User: The target is the plasmid stabilization system protein from Alphaproteobacteria.

Target sequence: MTPKAVIFTPEALQDISDIYDWISSQGGAAIAASYLTRLESYCLCFDLLPERGSLRHDLRKGLRVTSFERRITLTSVVTQTEVIFVRLFRRGRDWEALVRTETD

Starting nanobody, numbered sequentially: EVQLVESGGGLVQPGGSLRLSCAASGRTFRFYSMGWYRQAPGKGRELVAGIRMLSGSTGYADSVKGRFTISRDNAKNTLYLQMNSLRPEDTAVYYCAFSRALSFGGPTESNSYWGQGTLVTVSS

A model of the two together, with the target as the first chain:
Amino acid sequence: MTPKAVIFTPEALQDISDIYDWISSQGGAAIAASYLTRLESYCLCFDLLPERGSLRHDLRKGLRVTSFERRITLTSVVTQTEVIFVRLFRRGRDWEALVRTETD
Amino acid sequence: EVQLVESGGGLVQPGGSLRLSCAASGRTFRFYSMGWYRQAPGKGRELVAGIRMLSGSTGYADSVKGRFTISRDNAKNTLYLQMNSLRPEDTAVYYCAFSRALSFGGPTESNSYWGQGTLVTVSS
Repeated sequence: MTPKAVIFTPEALQDISDIYDWISSQGGAAIAASYLTRLESYCLCFDLLPERGSLRHDLRKGLRVTSFERRITLTSVVTQTEVIFVRLFRRGRDWEALVRTETD
Repeated sequence: EVQLVESGGGLVQPGGSLRLSCAASGRTFRFYSMGWYRQAPGKGRELVAGIRMLSGSTGYADSVKGRFTISRDNAKNTLYLQMNSLRPEDTAVYYCAFSRALSFGGPTESNSYWGQGTLVTVSS
């Protein structure tokens, strides 16, 4: 089994920066850095287990939705060679509505 | 925008050492990797070494393991490649790349920014 490349869209990278800033404002830089380090490890595990989470074709064809520590919702699509994280949303955002607006 | 500028290339004898630098400027993300790639004449571009910028974890091509070391200086926003025990087959243009992928050596399309390259020649 060949690992898939784990890739982030530019929007997902911005989402992660926003999540860092939010956590840092609530609990400080050390807590934010620790959380993102665990999130990095979680995302990397998709290289061999790319089809995690729920398929939400109703939001976007092929879109998968997972959560990390019940605090971050992650959206992704899977190709033959890649897992592409499309967006990440912190808890408390209406991510479903945001995704529907982007798709429509 | 991220801009990448490589330096440190040159002519060196077999068994010698060089240190390449890649100065990065512009916007910084938290979930990204950087890497060194090389392209010998008539060949495709290949991964040499990569580093994940948040965790610092690294990966190397088999052909350079034990001889090359990738490192970073976050204060200077600079990536380094220490190349020891150089061989003629290491002769290539070396490129620094910024990648939206956490996986090393992935599709070149995920490498969002590239430097201009710096030539390393290993010859008697």

Advisor: All structures and binding outcomes here are computed predictions rather than measurements.

User: In CDR3, binder L102 pairs its backbone with target V6 and packs against target F8, E40 and L44. Is the target predicted to be bound less tightly after L102Q?

Advisor: Yes, much less tightly, so the starting design remains the baseline. The variant has no reliable pose. A polar amide probably suits the greasy surface of target F8 and L44 poorly.

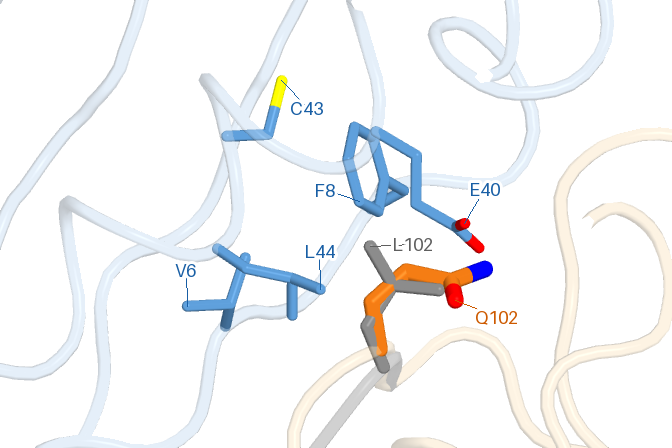
L102Q near target V6, F8, E40, C43 and L44, with the old side chain gray, the new one orange and target residues blue. Only one of the repeated predictions is pictured each time, with dashes for its possible hydrogen bonds; the text follows the consensus of the predictions, so the two can differ.

User: In CDR1, binder F31 rests against target F8, I16, L36, L39 and E40. Label the F31A variant as a predicted gain, loss or neutral for binding.

Advisor: A large loss. A31 only grazes target L13, and binder L102 loses contact with target F8. A methyl group likely cannot cover the hydrophobic patch that the ring spans.

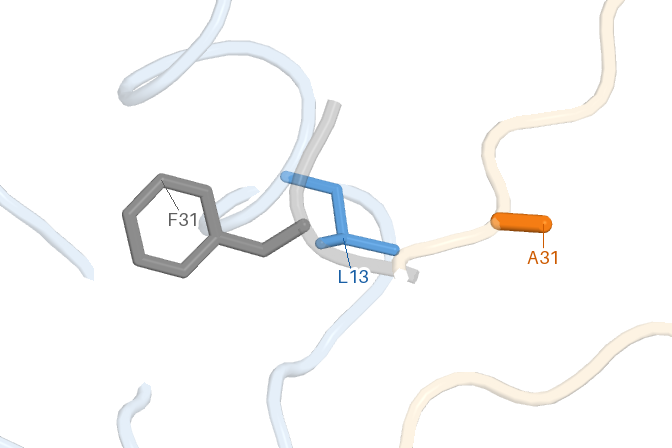
F31A near target L13, with the old binder overlaid on the new pose.

User: In CDR2, binder S55 hydrogen-bonds to target E40. Tell me whether S55H leaves predicted binding better or worse than the baseline.

Advisor: Far worse, and no convincing pose emerges. Histidine can also donate a hydrogen bond, but its ring may be harder to accommodate here than a small hydroxyl.

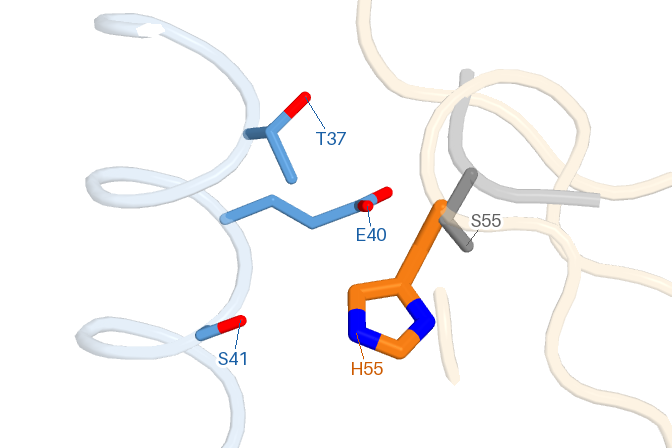
S55H near target T37, E40 and S41.

User: Binder R52, also in CDR2, lies against target E40 and L44. Does R52W weaken predicted binding?

Advisor: Yes, greatly, leaving the pose uncertain. Tryptophan offers plenty of packing surface, but it is rigid and lacks the positive charge that plausibly complements target E40.

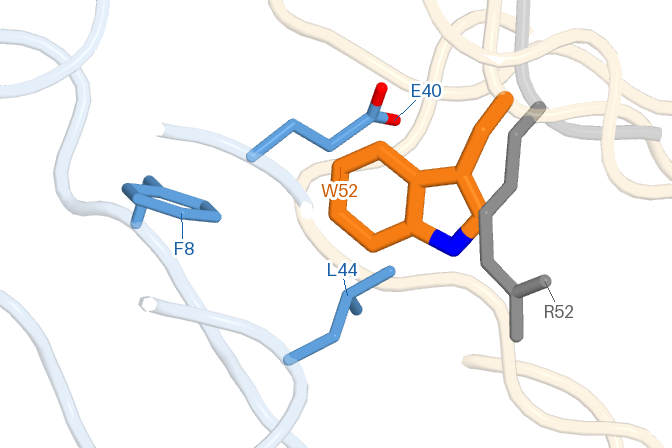
R52W near target F8, E40 and L44.

User: R52V puts a smaller residue in place of the same arginine beside target E40 and L44. Is that a predicted gain, loss or neutral?

Advisor: A large loss, again without a dependable pose. Since large and small hydrophobic replacements both fare badly, arginine's charge and flexible reach probably matter.

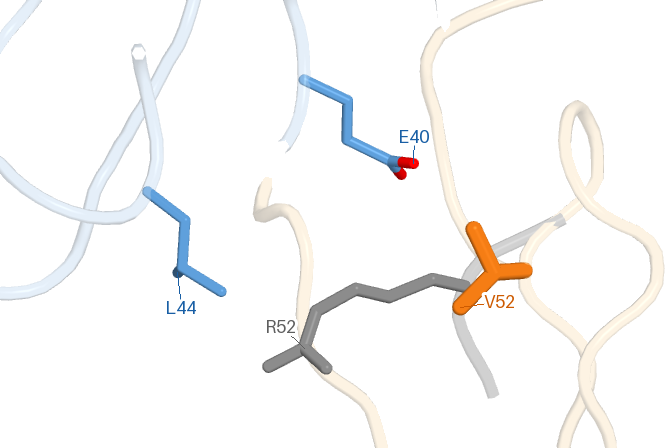
R52V near target E40 and L44.

User: Binder S33 in CDR1 has no lasting contact with the target. Is modelled binding better or worse with S33T?

Advisor: Better, and this variant becomes the baseline. T33 makes no lasting contact either, so the contacts do not explain the gain. Its added methyl might steady the neighboring loop.

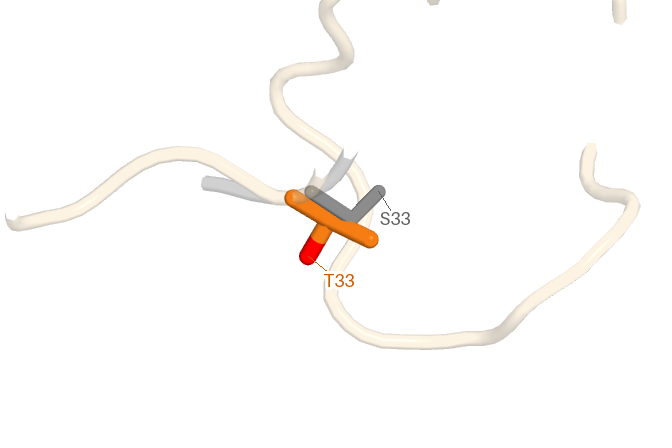
S33T, with no target residue close enough to draw.

User: Binder G106 in CDR3 also lacks a steady target contact. Is the target expected to be held less tightly after G106A?

Advisor: No, more tightly, so G106A joins S33T in the baseline. A106 adds no steady contact. Alanine restricts the backbone more than glycine, which may help hold CDR3 in shape.

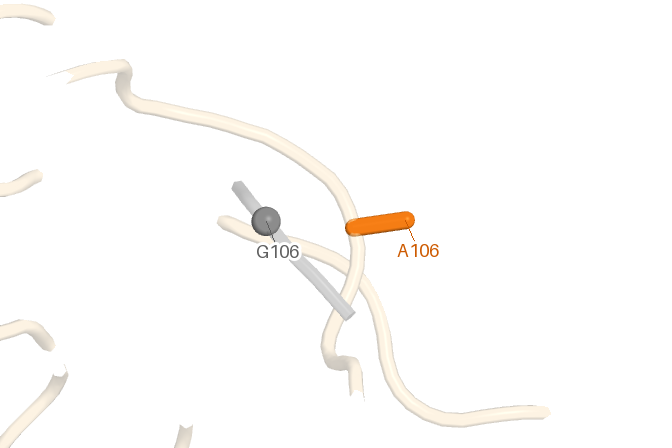
G106A, with the old binder overlaid on the new pose and no target residue near enough to show.

User: In this baseline, binder R52 packs against target E40. How would you label R52E for predicted binding: gain, loss or neutral?

Advisor: A large loss, with no trustworthy pose. Glutamate would place a negative charge beside target E40, where repulsion is likely. Like tryptophan and valine, it gives up the long, positive side chain.

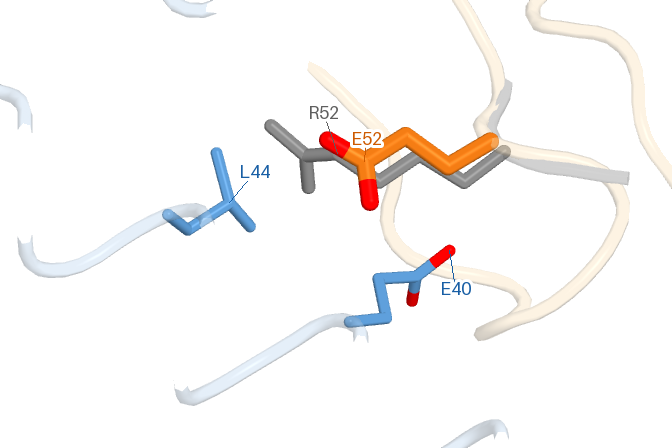
R52E near target E40 and L44, with the variant overlaid on the earlier design's pose.

User: Binder T28 in CDR1 does not consistently touch the target. Does T28N leave predicted binding better or worse than the baseline?

Advisor: Better, and the baseline now carries S33T, G106A and T28N. N28 makes no consistent contact, but binder A101 now packs against target I7. A subtle shift in the loops could be responsible, though the link is unclear.

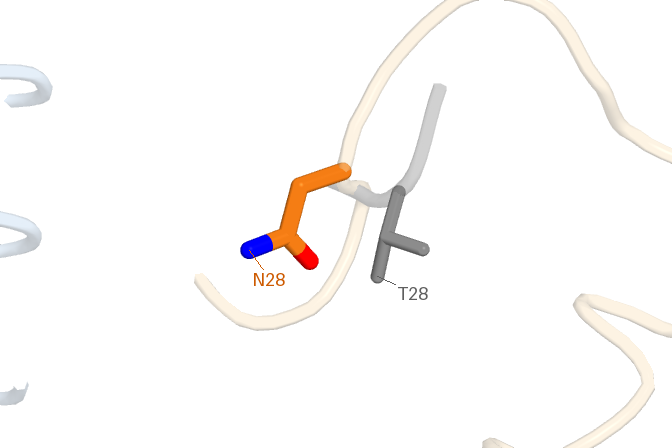
T28N, with no target residue within drawing range.

User: Binder L54 in CDR2 sits against target A33 and L36. Will modelled binding be weaker after L54N?

Advisor: Yes, much weaker. N54 hydrogen-bonds to target T37 and the backbone of target A33, but the leucine's packing is gone, as is binder A101's contact with target I7. Hydrogen bonds that water could equally supply probably do not repay the lost hydrophobic contact.

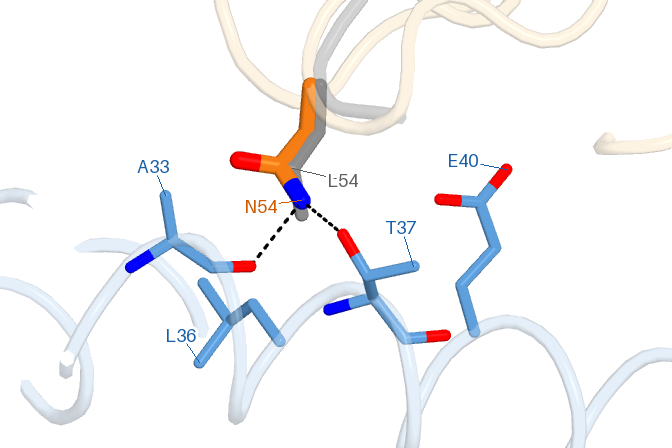
L54N near target A33, L36, T37 and E40.

User: Binder R100 in CDR3 pairs backbones with target F8, makes a further hydrogen bond to that backbone, and packs against target P10 and L13. Is R100G a computed gain, loss or neutral?

Advisor: A loss. G100 keeps the backbone pairing but gives up the other contacts, and binder A101 leaves target I7. Binder N111 steps in, bonding to the backbone of target F8 and touching target P10. That substitution appears only partly to replace the arginine side chain.

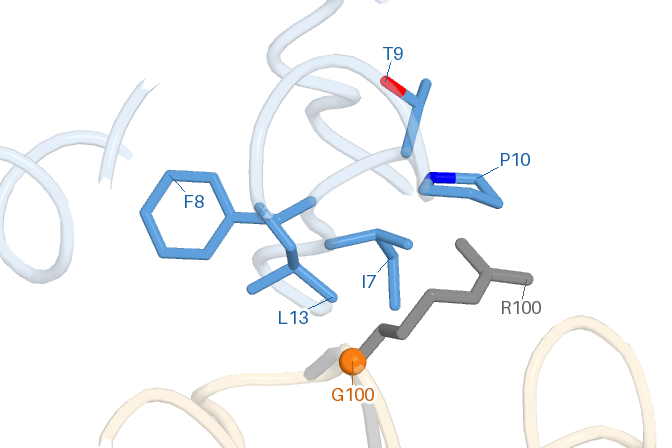
R100G near target I7, F8, T9, P10 and L13.

User: In the current baseline, binder S55 touches target T37 and hydrogen-bonds to target E40. Is predicted binding better or worse with S55H in this setting?

Advisor: Worse, though by less than before. H55 keeps both interactions. Binder R52 trades packing on target E40 for a salt bridge, binder L54 reaches E40, and binder R100 packs against target F8. Meanwhile, binder A101 and S103 lose their packing on target I7 and A5, respectively. The larger ring may nudge the binder out of its best fit.

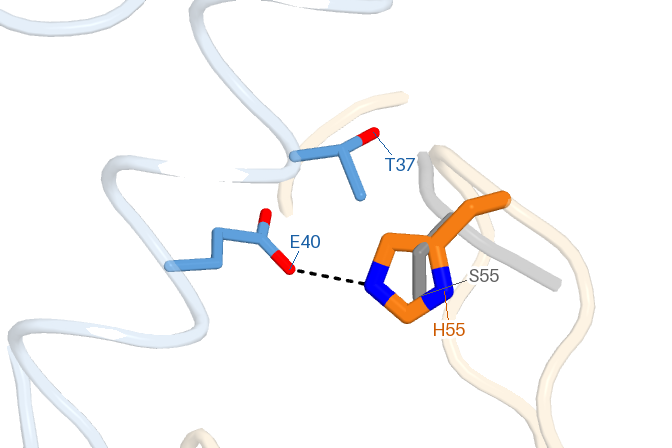
S55H near target T37 and E40.

User: Binder S57 in CDR2 only brushes target E40. Does S57A loosen predicted binding?

Advisor: Yes. A57 has no steady contact, binder S55 loses its hydrogen bond to target E40, and binder A101 leaves target I7. Binder R52 switches from packing to a salt bridge with target E40, and binder R100 gains packing on target F8, without making up the difference. The S57 hydroxyl may help organize the polar groups around target E40.

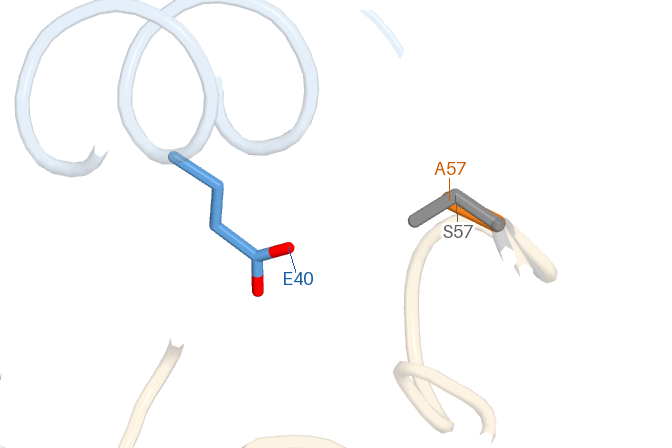
S57A near target E40.

User: L54Q replaces the binder leucine that rests on target A33 and L36. Label it a predicted gain, loss or neutral.

Advisor: A large loss. Q54 still packs against target L36 and hydrogen-bonds to target T37 and the backbone of target A33. Binder F31 shifts from target S17 and Y20 toward F8, L39 and E40, while binder A101 loses target I7. Both amides fare badly despite new hydrogen bonds, suggesting that this spot prefers a nonpolar side chain.

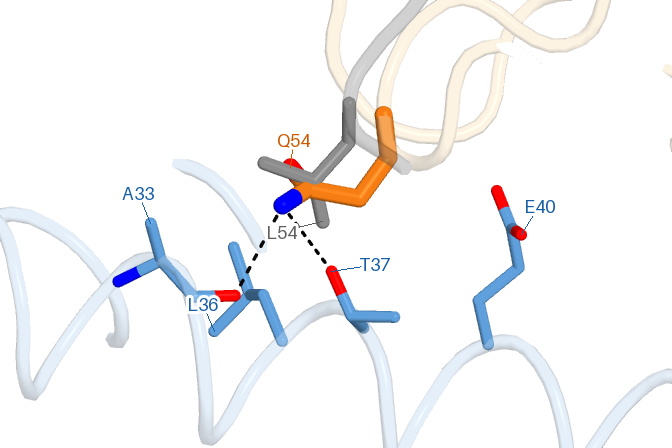
L54Q near target A33, L36, T37 and E40.

User: Binder L102 now packs against target V6, F8, E40 and L44, still pairing its backbone with V6. Does L102K make expected binding better or worse?

Advisor: Far worse, with no well-defined pose. Although target E40 is acidic, the other neighbors are hydrophobic. As with glutamine, burying a polar tip there is probably costly.

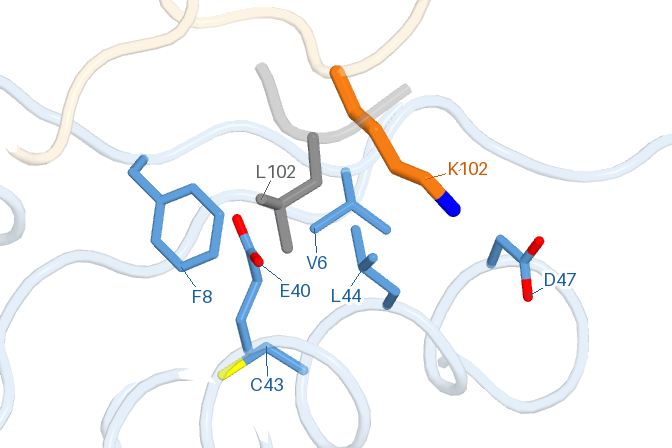
L102K near target V6, F8, E40, C43, L44 and D47.

User: Binder F31 currently lies against target I16, S17, Y20 and L36. Is the target predicted to be bound less tightly after F31V?

Advisor: Yes, far less tightly. V31 just skims target L13. Binder Y32 moves onto target F8 and I16 and hydrogen-bonds to target E40, but binder R30, A101 and S103 lose their packing on target Y20, I7 and A5, respectively. Valine, like alanine, seems too small to stand in for the ring.

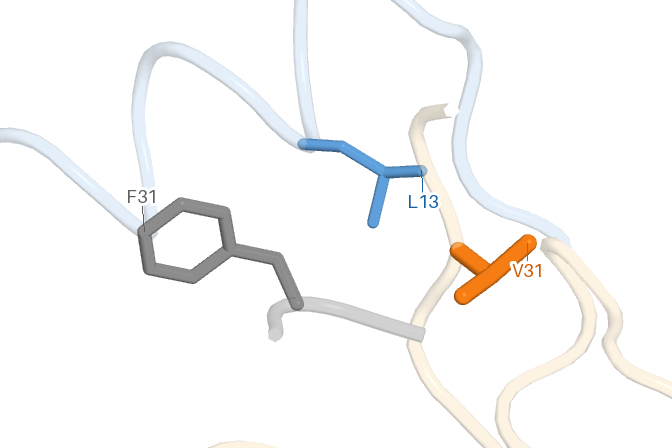
F31V near target L13, with the old binder overlaid on the new pose.

User: Which design is best overall?

Advisor: The one carrying T28N, S33T and G106A. Its predicted binding is far better than the starting design's, and its interface is modelled with confidence.

Final sequence: EVQLVESGGGLVQPGGSLRLSCAASGRNFRFYTMGWYRQAPGKGRELVAGIRMLSGSTGYADSVKGRFTISRDNAKNTLYLQMNSLRPEDTAVYYCAFSRALSFGAPTESNSYWGQGTLVTVSS

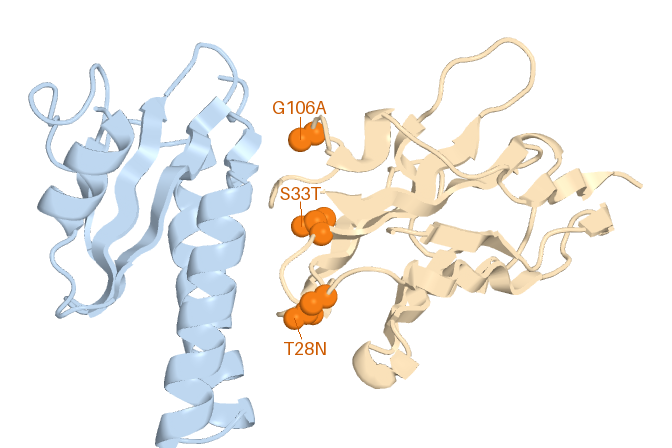
The final complex, with the target pale blue, the binder pale orange and side chains that differ from the start as orange spheres.

User: What does this target want from a binder?

Advisor: The predictions favor a CDR3 that runs along the target strand from A5 to F8, with backbone pairing through binder R100 and L102 and support from binder A101 and S103. Position 102 suits leucine against target V6, F8 and L44, while arginine at 100 reaches target P10 and L13.

On the target's helices, they favor a large aromatic at binder position 31, against target I16, Y20 and L36, and a hydrophobic leucine at 54, against target A33 and L36. Around target E40, they favor binder R52 and the small hydroxyls of binder S55 and S57.

The modelled gains come from N28, T33 and A106, binder loop residues with no steady target contact. The replacements to avoid are those that shrink 31 or 100, make 54 or 102 polar, remove arginine from 52, enlarge 55 or strip the hydroxyl from 57.